# Tuning an antibody interface on DhaM

The target was DhaM, the phosphotransferase subunit of the PTS-dependent dihydroxyacetone kinase from Lactococcus lactis subsp. lactis.

Target sequence: MTYGIVIVSHSPEIASGLKKLIREVAKNISLTAIGGLENGEIGTSFDRVMNAIEENEADNLLTFFDLGSARMNLDLVSEMTDKELTIFNVPLIEGAYTASALLEAGATFEAIKEQLEKMLIEK

Starting antibody Fv: VH: QVQLQESGPGLVKPSQTLSLTCSFSGFSLTEKGTSFGWIRQPSGKGLEWLAHIDDHDTTYYNPSLKSRLTISKDTSKNQVSLKITSVTAADTAVYFCAHANADDGRIDYWGQGTLVTVSS VL: DIQMTQSTSSLSASVGDRVTITCRASQSISKFVNWYQQKPGKAVKLLIYYTSKLQSGVPSRFSGSGSGTDYTLTISSLQQEDFATYFCQQGFLYHFTFGQGTKLEIK

Folding the sequences together gives this model.
């Protein structure tokens, strides 16, 4: 199975900055990041999240988000896409960075899940 | 009843390409979450993982051998094949095909192995 | 790459003995250790996965434990059919690597 990373933030700047940070350690992974509304303002958009999911080349997506309302759009997209989404309740930066570094290093999916389970938080 | 049967040339000359085929029965190569692959064991030595291919045709190769290996899958024949180019005496080993869980690396079924000798 | 080391290459024991085989990883592998039994002329058999989970059809005298870098396979009461070579393997990285093997000889 192919695995990819999706980042969803309320901020375009957080999404793009985190993607840049991750590319320092994970240049070969399938990674999409989306932030903000269509007009560039703070928020999340269902259509933009759907596009980020569908544009990712991988069929199995590990997804990370900043705030709880971004989770709502991920839940909706998960019900509508043919792709398999796993949505992690972990800190956005630490979680996405750790998962991406492990994926680049060739860690198995269960190994990545096990590491992320150590970071679970309520959002 | 899961069965895995290796088929190989027995003897290969140095610099040639070694070709191996594994025939599977009792399951489908398209089963979700599984992978199929090859492990080898030189005489009196340990096991060395070579390659596997998953249910979406994603391939994984041992990095030290990657440039010489090609794994492929033929779902219509329920077969997985491995090619190793430019063989040397170091490639003499028993070759096992295997069925594995792609997500945690356990190798739940192994073939009985086929000996391949690289010799002039 | 993760190196798996089985420091003992062979052990001798009697039927009924408790036997412990050890395996050390070069880095923490979060309990992603699998154990295999190899007998001459037979297919390799999975015994234990994820450190301690018993594969279907494997006798309950086999057990596994460990964490971090240090893992063990235990046979609680050795039987004559347990004469074999035992390998550990890490499933943490896709470049799966094996220990060198421990040959168990029954006196």
């Amino acid at each position: 199975m192919t695995y990819g990373i999706v980042i969803v933030s309320h901020s375009p700047e957080i999404a793009s900055g985190l993607k840049k940070l991750i590319r320092e350690v994970a240049k070969n992974i399938s990674l999409t990041a989306i932030g903000g509304l269509e007009n560039g303002e703070i928020g999340t958009s269902f259509d933009r999240v759907m596009n980020a999911i569908e544009e990712n080349e991988a069929d199995n997506l590990l997804t990370f988000f900043d705030l709880g309302s971004a989770r709502m759009n991920l839940d909706l997209v998960s019900e509508m896409t043919d792709k398999e989404l796993t949505i992690f309740n972990v800190p956005l930066i630490e979680g996405a960075y750790t998962a991406s570094a492990l994926l680049e290093a060739g860690a198995t999916f269960e190994a990545i899940k096990e590491q992320l389970e150590k970071m679970l938080i309520e959002k | 009843q899961v069965q895995l049967q290796e088929s190989g040339p027995g003897l290969v000359k140095p610099s040639q390409t070694l070709s191996l085929t594994c025939s599977f029965s009792g399951f489908s190569l398209t089963e979700k979450g599984t992978s199929f692959g090859w492990i080898r064991q030189p005489s009196g030595k340990g096991l060395e993982w070579l390659a596997h291919i998953d249910d979406h045709d994603t391939t994984y190769y041992n990095p030290s051998l990657k440039s010489r290996l090609t794994i492929s899958k033929d779902t219509s024949k329920n077969q997985v094949s491995l090619k190793i180019t430019s063989v040397t005496a170091a490639d003499t080993a028993v070759y096992f095909c295997a069925h594995a869980n792609a997500d945690d690396g356990r190798i739940d079924y192994w073939g009985q192995g086929t000996l391949v000798t690289v010799s002039s | 790459d993760i190196q798996m080391t089985q420091s003992t290459s062979s052990l001798s024991a009697s039927v009924g003995d408790r036997v412990t085989i050890t395996c050390r990883a070069s880095q923490s592998i979060s309990k992603f250790v699998n154990w295999y039994q190899q007998k001459p002329g037979k297919a390799v058999k999975l015994l234990i996965y994820y450190t301690s989970k018993l594969q279907s059809g494997v006798p309950s005298r086999f057990s596994g434990s460990g964490s971090g870098t240090d893992y063990t396979l235990t046979i609680s009461s050795l039987q004559q059919e347990d004469f074999a070579t035992y390998f550990c393997q890490q499933g943490f990285l896709y470049h799966f690597t094996f220990g060198q093997g421990t040959k168990l000889e029954i006196k």

The site centered on the target's Gly106 to Thr108 loop and its flanking helices, which carry Leu102, Phe109, Glu110, Ala111 and Glu114. It extended to Thr2 and Tyr3 near the N-terminus, and to Asp59, Asn60 and Glu84.

Antibody residues are labeled heavy or light and numbered sequentially along each chain; unlabeled residues belong to the target. Each variant was compared with the parent sequence, the best design at that point. Nothing was measured experimentally: all structures and binding effects were computational predictions.

## 1. Light Leu93 to Ile

With light Leu93 changed to Ile, binding was expected to be on par with the parent's. Either side chain at this CDR-L3 position rested against Ala107, suggesting that the contact tolerated different hydrophobic branching. The parent sequence was kept.

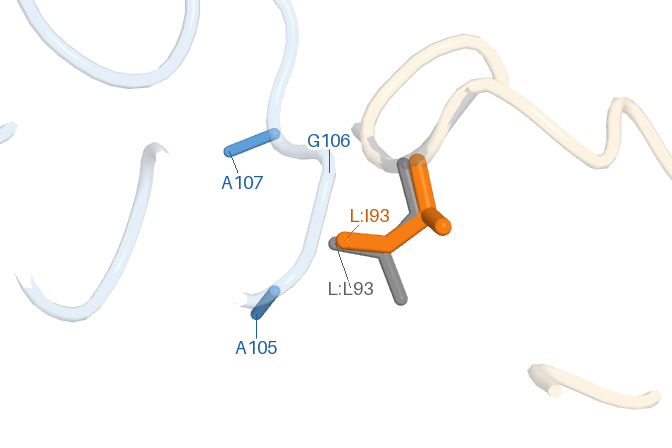
Light Leu93 to Ile, with the old side chain gray, the new one orange, and target Ala105, Gly106 and Ala107 blue. Here and below, any dashes link polar atoms that lie close in one sampled model; the text follows the consensus of the predictions, so the two can differ.

## 2. Heavy Asp103 to Arg

Against the parent sequence, heavy Asp103 to Arg ranked far lower for predicted binding. The CDR-H3 aspartate had hydrogen-bonded to Tyr3, lain against Phe109 and used its backbone to bond with Thr108 and Glu110. The variant could not be placed reliably on the target, leaving the cause unclear, and was dropped.

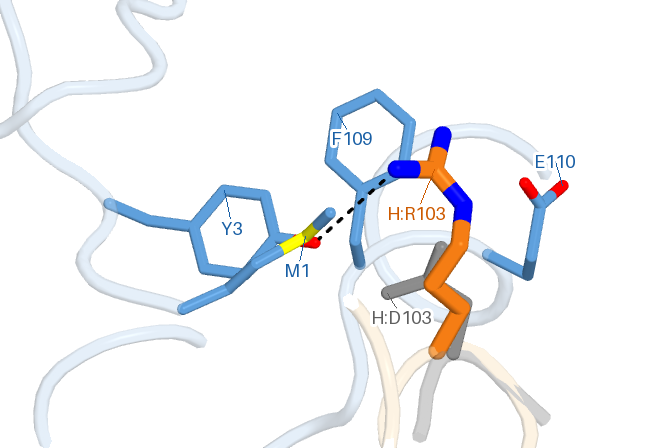
Heavy Asp103 to Arg, with target Met1, Tyr3, Phe109 and Glu110.

## 3. Heavy Asp103 to Arg, light Thr51 to Ala, light Leu93 to Ile

For heavy Asp103 to Arg combined with light Thr51 to Ala and light Leu93 to Ile, the prediction was worse than the parent's. Light Thr51, in CDR-L2, had no persistent target contact, whereas the other positions lay at the interface. No dependable structure emerged to separate their effects, and none was kept.

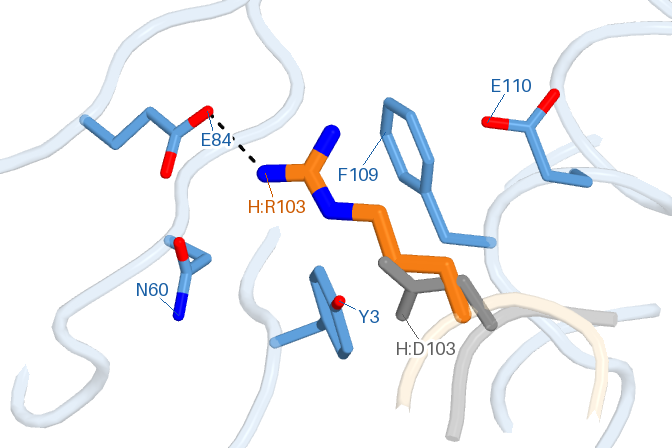
Heavy Asp103 to Arg, with target Tyr3, Asn60, Glu84, Phe109 and Glu110.

## 4. Light Tyr50 to His

Light Tyr50 to His was predicted to reduce affinity sharply. The CDR-L2 tyrosine had only grazed Glu114, too little to explain the loss, and the variant's binding mode was uncertain. The larger ring, which was retained, may have supported neighboring loops.

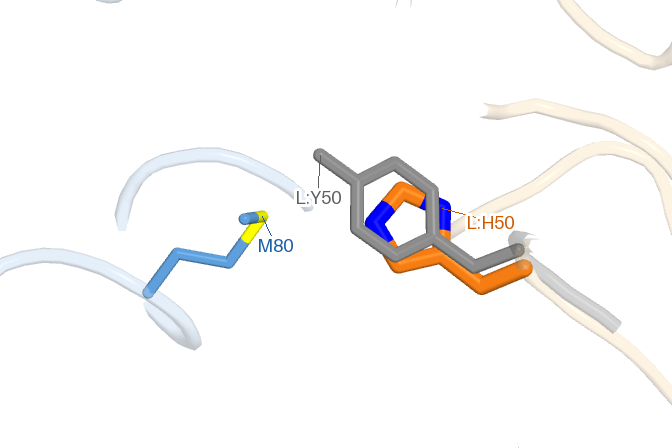
Light Tyr50 to His, with target Met80 and the old binder overlaid on the new pose.

## 5. Light Phe96 to Ser

With light Phe96 changed to Ser, binding was expected to be weaker than the parent's. The CDR-L3 ring had leaned on Thr108, while the small, polar serine made no lasting contact. Heavy Asp103 also lost its Phe109 packing and Glu110 backbone bond, and new CDR-H2 hydrogen bonds apparently did not compensate. The parent sequence stood.

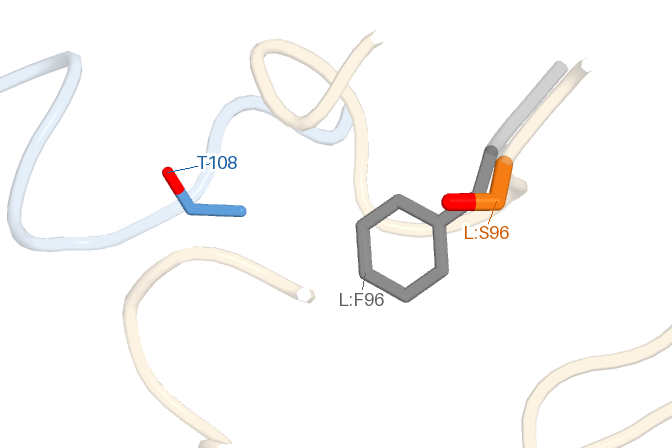
Light Phe96 to Ser, with target Thr108.

## 6. Heavy Gly33 to His

Compared with the parent sequence, heavy Gly33 to His ranked higher for predicted binding. Glycine at this CDR-H1 position had no stable contact, but histidine reached Glu84 with a hydrogen bond. Giving that carboxylate a donor probably accounted for the gain, and the substitution was carried forward.

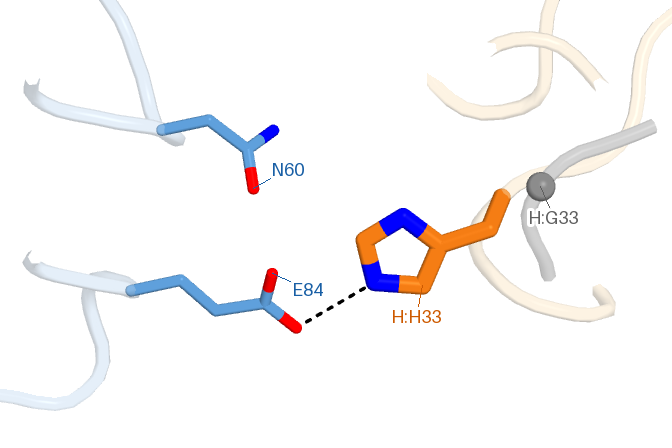
Heavy Gly33 to His, with target Asn60 and Glu84.

## 7. Light Leu93 to Ile

For light Leu93 to Ile in the new parent sequence, the computed verdict was little difference. Isoleucine touched Ala105 and Gly106 as well as Ala107, while light Tyr94 lost its packing on Ala107. Contact seemed to be redistributed without benefit, and leucine stayed.

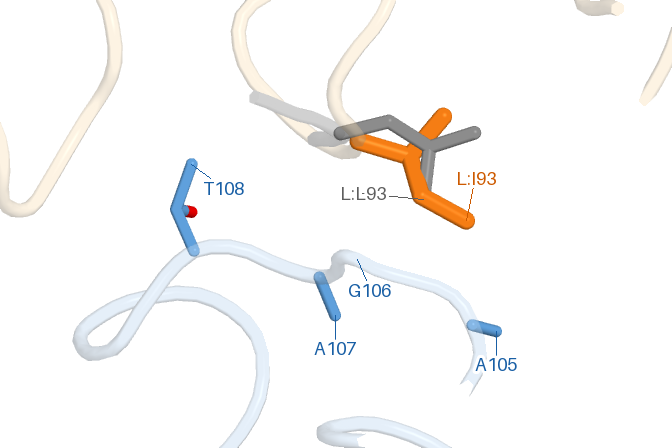
Light Leu93 to Ile, with target Ala105 through Thr108.

## 8. Heavy His56 to Tyr, heavy Asp103 to Phe, light Tyr50 to Asn

Together, heavy His56 to Tyr, heavy Asp103 to Phe and light Tyr50 to Asn greatly reduced predicted affinity. Heavy His56, in CDR-H2, had touched Thr2 and hydrogen-bonded to Asp59. Phenylalanine removed a negative charge near Glu110, but its ring could not replace the aspartate's bond to Tyr3. Without a trustworthy structure, no single substitution could be blamed, and all were discarded.

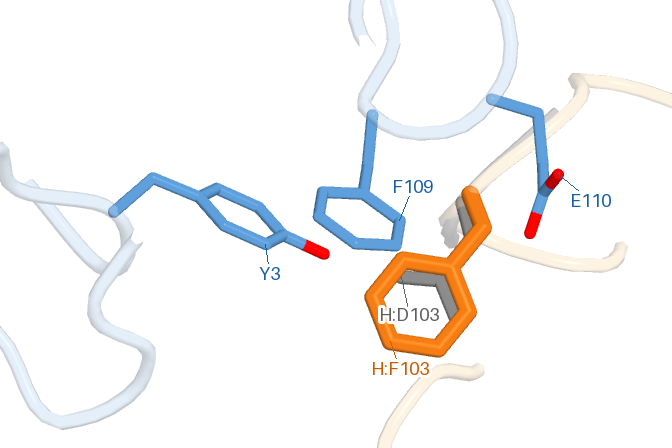
Heavy Asp103 to Phe, with target Tyr3, Phe109 and Glu110.

## 9. Light Phe92 to Glu

With light Phe92 changed to Glu, binding was expected to be far weaker. This CDR-L3 phenylalanine had covered Ala111 and shared a backbone hydrogen bond with Thr108. The variant's placement was doubtful, but a carboxylate plausibly suited neither that nonpolar spot nor its acidic surroundings. Phenylalanine remained.

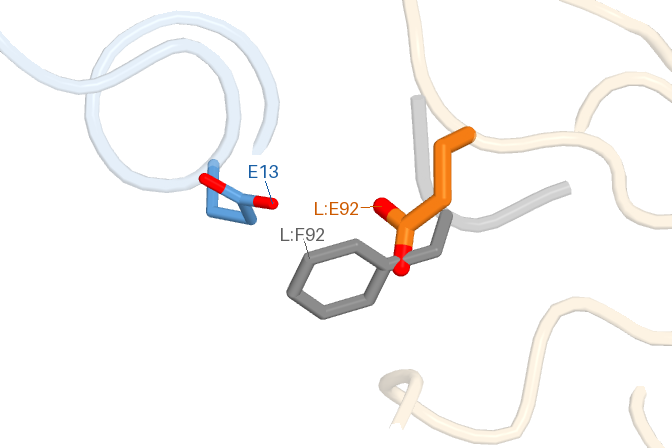
Light Phe92 to Glu, with target Glu13 and the old binder overlaid on the new pose.

## 10. Light Tyr94 to Lys

Benchmarked against the parent sequence, light Tyr94 to Lys ranked higher for predicted binding. Lysine preserved this CDR-L3 position's backbone bond to Gly106 and its packing on Ala107 and Thr108, but lost a hydrogen bond to the Phe109 backbone. The contacts did not explain the gain, though positive charge may have complemented the acidic site. This variant became the parent sequence.

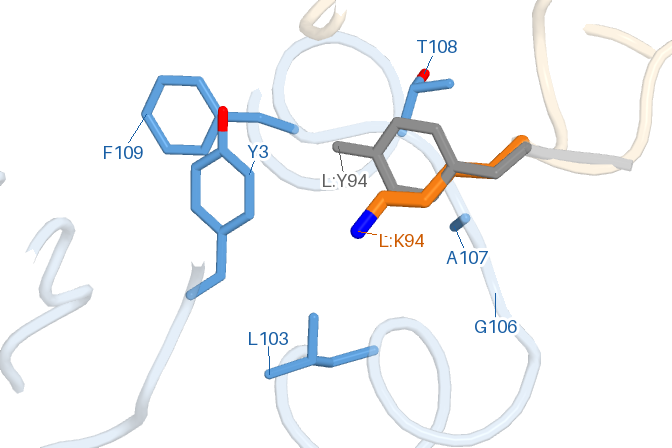
Light Tyr94 to Lys, with target Tyr3, Leu103 and Gly106 through Phe109.

## 11. Heavy His56 to Arg, heavy Asp103 to Arg, light Phe96 to Leu

For heavy His56 to Arg, heavy Asp103 to Arg and light Phe96 to Leu, the prediction was slightly better. At heavy position 56, a hydrogen bond to Asp59 became a salt bridge. Heavy Arg103 gave up the Tyr3 bond but replaced a like-charge pairing with salt bridges to Glu84 and Glu110, while heavy Lys32 lost its own bridge to Glu84. Light position 96 had no sustained contact before or after.

All three substitutions were carried forward, with their individual shares unresolved. Heavy Arg103 had fared badly in the starting sequence, so its value probably depended on the other changes.

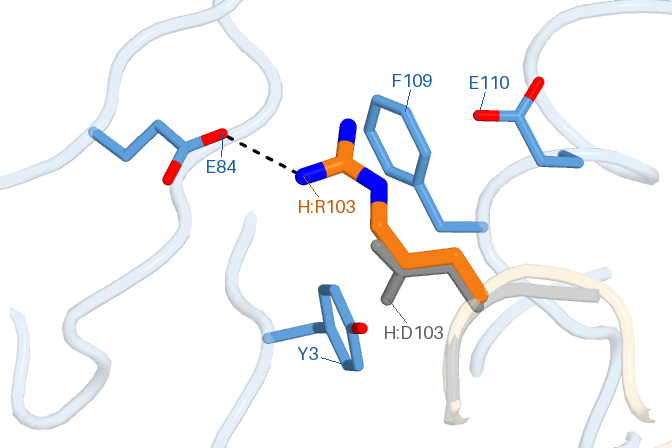
Heavy Asp103 to Arg, with target Tyr3, Glu84, Phe109 and Glu110.

## 12. Heavy Arg56 to Asn, heavy Asp104 to Leu, light Lys94 to Ile

In the modeled complex, heavy Arg56 to Asn, heavy Asp104 to Leu and light Lys94 to Ile were together about neutral for affinity. Asparagine held Asp59 by a hydrogen bond instead of a salt bridge, leucine in CDR-H3 still lay against Glu110, and isoleucine kept the Gly106 backbone bond. These positions seemed tolerant, although opposing effects could have canceled. The parent sequence was unchanged.

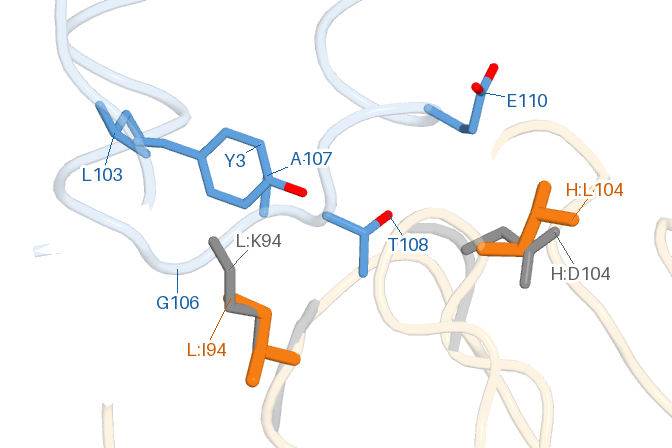
Light Lys94 to Ile and heavy Asp104 to Leu, with target Tyr3, Gly106 through Thr108, and Glu110.

## 13. Heavy Arg103 to Met

With heavy Arg103 changed to Met, binding was expected to be far weaker than the parent's. Methionine preserved the backbone bonds and Phe109 packing but lost the salt bridges to Glu84 and Glu110. Heavy Arg56 also lost its bridge to Asp59, while heavy Lys32 regained Glu84. This suggested that a long side chain without the charge was insufficient, and arginine stayed.

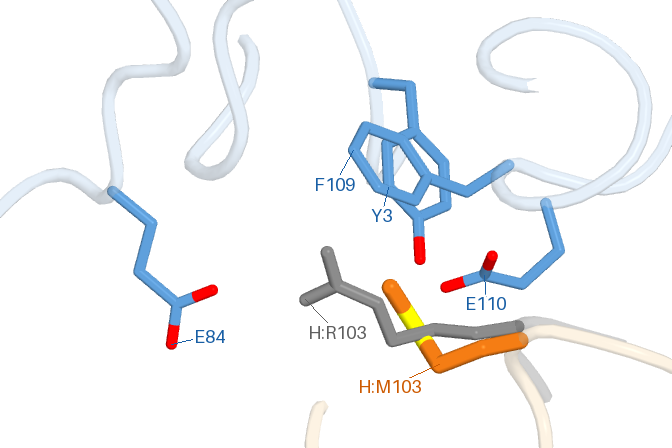
Heavy Arg103 to Met, with target Tyr3, Glu84, Phe109 and Glu110.

## 14. Heavy Asp54 to Thr

Against the parent sequence, heavy Asp54 to Thr ranked far lower for predicted binding. The CDR-H2 aspartate had nestled against Thr2 and hydrogen-bonded to it. Branched, neutral threonine may have been unable to reproduce that fit, though no reliable structure confirmed this. The variant was set aside.

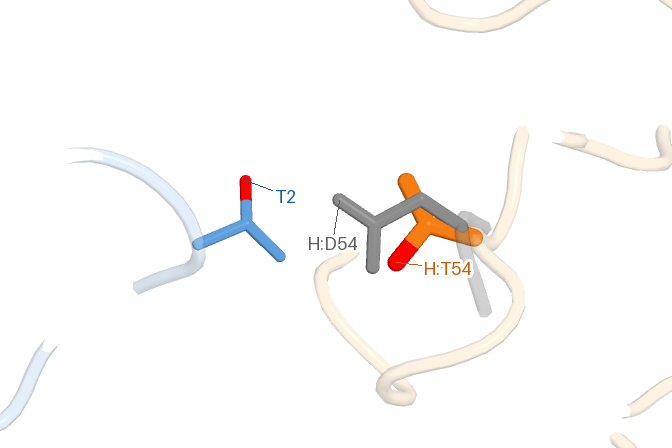
Heavy Asp54 to Thr, with target Thr2.

## 15. Light Phe32 to Tyr

Light Phe32 to Tyr was computed to be a strongly affinity-reducing change. The CDR-L1 ring had lain along the target helix at Glu110, Ala111 and Glu114. An added hydroxyl might have been crowded or buried without a partner, but the variant's pose was too uncertain to tell. Phenylalanine was retained.

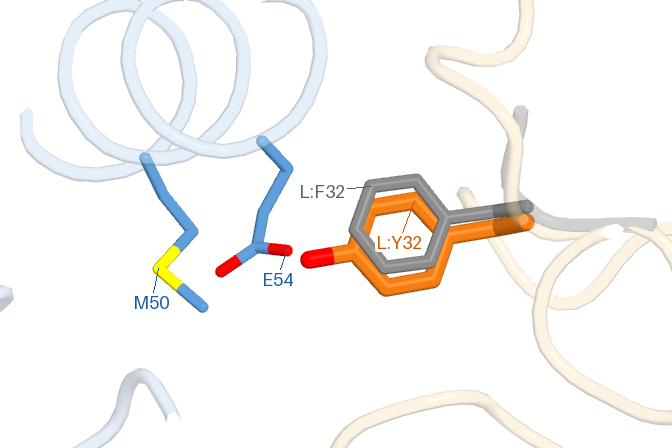
Light Phe32 to Tyr, with target Met50 and Glu54 and the old binder overlaid on the new pose.

## 16. Light Gly91 to Ser, light Phe92 to Thr, light Lys94 to Thr

For light Gly91 to Ser, light Phe92 to Thr and light Lys94 to Thr, the prediction was far worse. This CDR-L3 stretch had gripped Gly106 and Thr108 through backbone bonds, with light Phe92 against Leu102 and Ala111. Lost packing or an altered loop shape could have been responsible, but no credible complex distinguished them. None of the substitutions was kept.

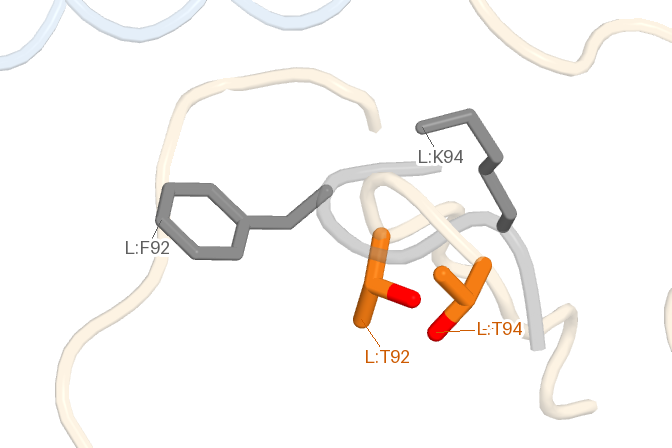
Light Phe92 to Thr and light Lys94 to Thr, with the old binder overlaid on the new pose and no target residue near enough to draw.

## 17. Heavy His33 to Asn

With heavy His33 changed to Asn, binding was expected to be weaker than the parent's. The hydrogen bond to Glu84 disappeared, along with some CDR-H2 packing on Thr2 and the backbone bond from heavy Arg103 to Thr108. Asparagine can donate hydrogen bonds but probably lacked the reach, and histidine stayed.

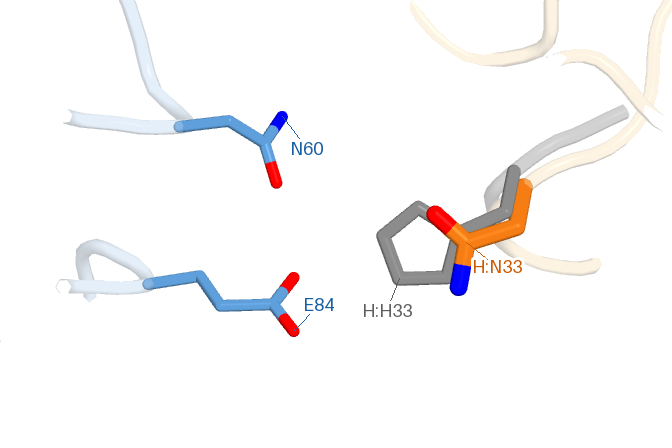
Heavy His33 to Asn, with target Asn60 and Glu84.

## 18. Heavy Arg103 to Leu, light Ser30 to Gly, light Lys94 to Tyr

The variant combining heavy Arg103 to Leu, light Ser30 to Gly and light Lys94 to Tyr ranked below the parent for predicted binding. Leucine kept the backbone bonds but could not form salt bridges, and tyrosine lost the lysine's contacts with Tyr3, Ala107 and Thr108. Light position 30, in CDR-L1, only brushed the target either way. Lost positive charge was a plausible but unisolated cause, and the parent sequence stood.

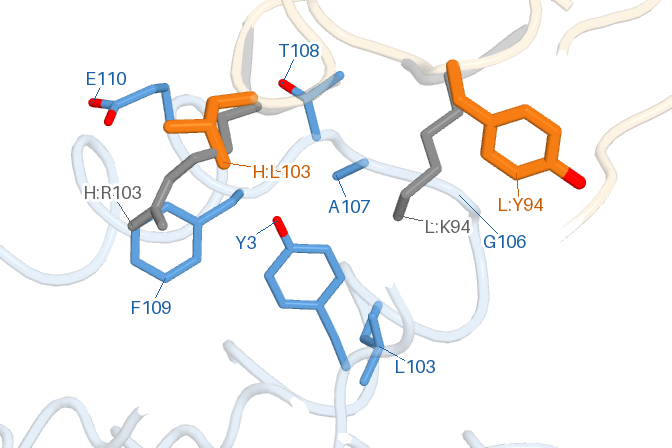
Heavy Arg103 to Leu and light Lys94 to Tyr, with target Tyr3, Leu103 and Gly106 through Glu110.

## 19. Heavy His33 to Gly, heavy Arg56 to His, heavy Arg103 to Asp

For heavy His33 to Gly, heavy Arg56 to His and heavy Arg103 to Asp, which restored the starting heavy chain, the prediction was far worse. The histidine's bond to Glu84 and the arginines' salt bridges vanished, and aspartate again sat near Glu110. Heavy Asp54 and heavy Thr58 also lost their hydrogen bonds to Thr2. A recovered bridge from heavy Lys32 to Glu84 apparently could not compensate, and the variant was dropped.

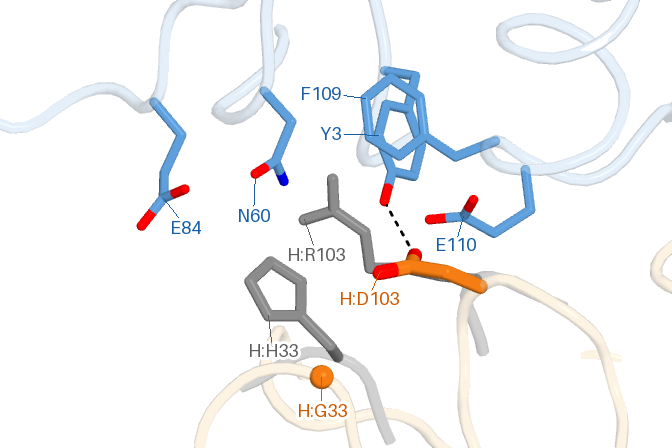
Heavy Arg103 to Asp and heavy His33 to Gly, with target Tyr3, Asn60, Glu84, Phe109 and Glu110.

## The final design and what DhaM wants

Variant 11 was the best overall, with far better predicted binding than the start. It carried heavy Gly33 to His, heavy His56 to Arg, heavy Asp103 to Arg, light Tyr94 to Lys and light Phe96 to Leu, and its interface was modeled with confidence.

Final sequence: VH: QVQLQESGPGLVKPSQTLSLTCSFSGFSLTEKHTSFGWIRQPSGKGLEWLAHIDDRDTTYYNPSLKSRLTISKDTSKNQVSLKITSVTAADTAVYFCAHANARDGRIDYWGQGTLVTVSS VL: DIQMTQSTSSLSASVGDRVTITCRASQSISKFVNWYQQKPGKAVKLLIYYTSKLQSGVPSRFSGSGSGTDYTLTISSLQQEDFATYFCQQGFLKHLTFGQGTKLEIK

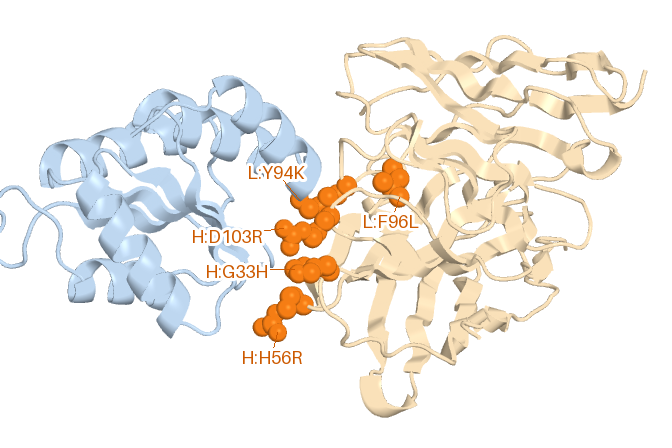
The whole final complex, with the target pale blue, the binder pale orange and side chains that differ from the start as orange spheres.

On the heavy chain, the predictions favored donors and positive charge facing the target's acids: heavy His33 at Glu84, heavy Arg56 or perhaps a neutral donor at Asp59, and heavy Arg103 bridging Glu84 and Glu110. That last arginine was favored only alongside other substitutions. Heavy Asp54 and heavy Thr58 supplied polar partners for Thr2.

On the light chain, they favored phenylalanines at positions 32 and 92 against the helices, and a CDR-L3 backbone bonded to Gly106 and Thr108. Lysine was preferred over tyrosine at light position 94, while light position 93 accepted leucine or isoleucine.

The predictions argued against serine at light position 96, glutamate at light position 92, and a shorter side chain at heavy position 33 or an uncharged one at heavy position 103. Even modest-looking substitutions, namely light Phe32 to Tyr, light Tyr50 to His and heavy Asp54 to Thr, carried large predicted costs.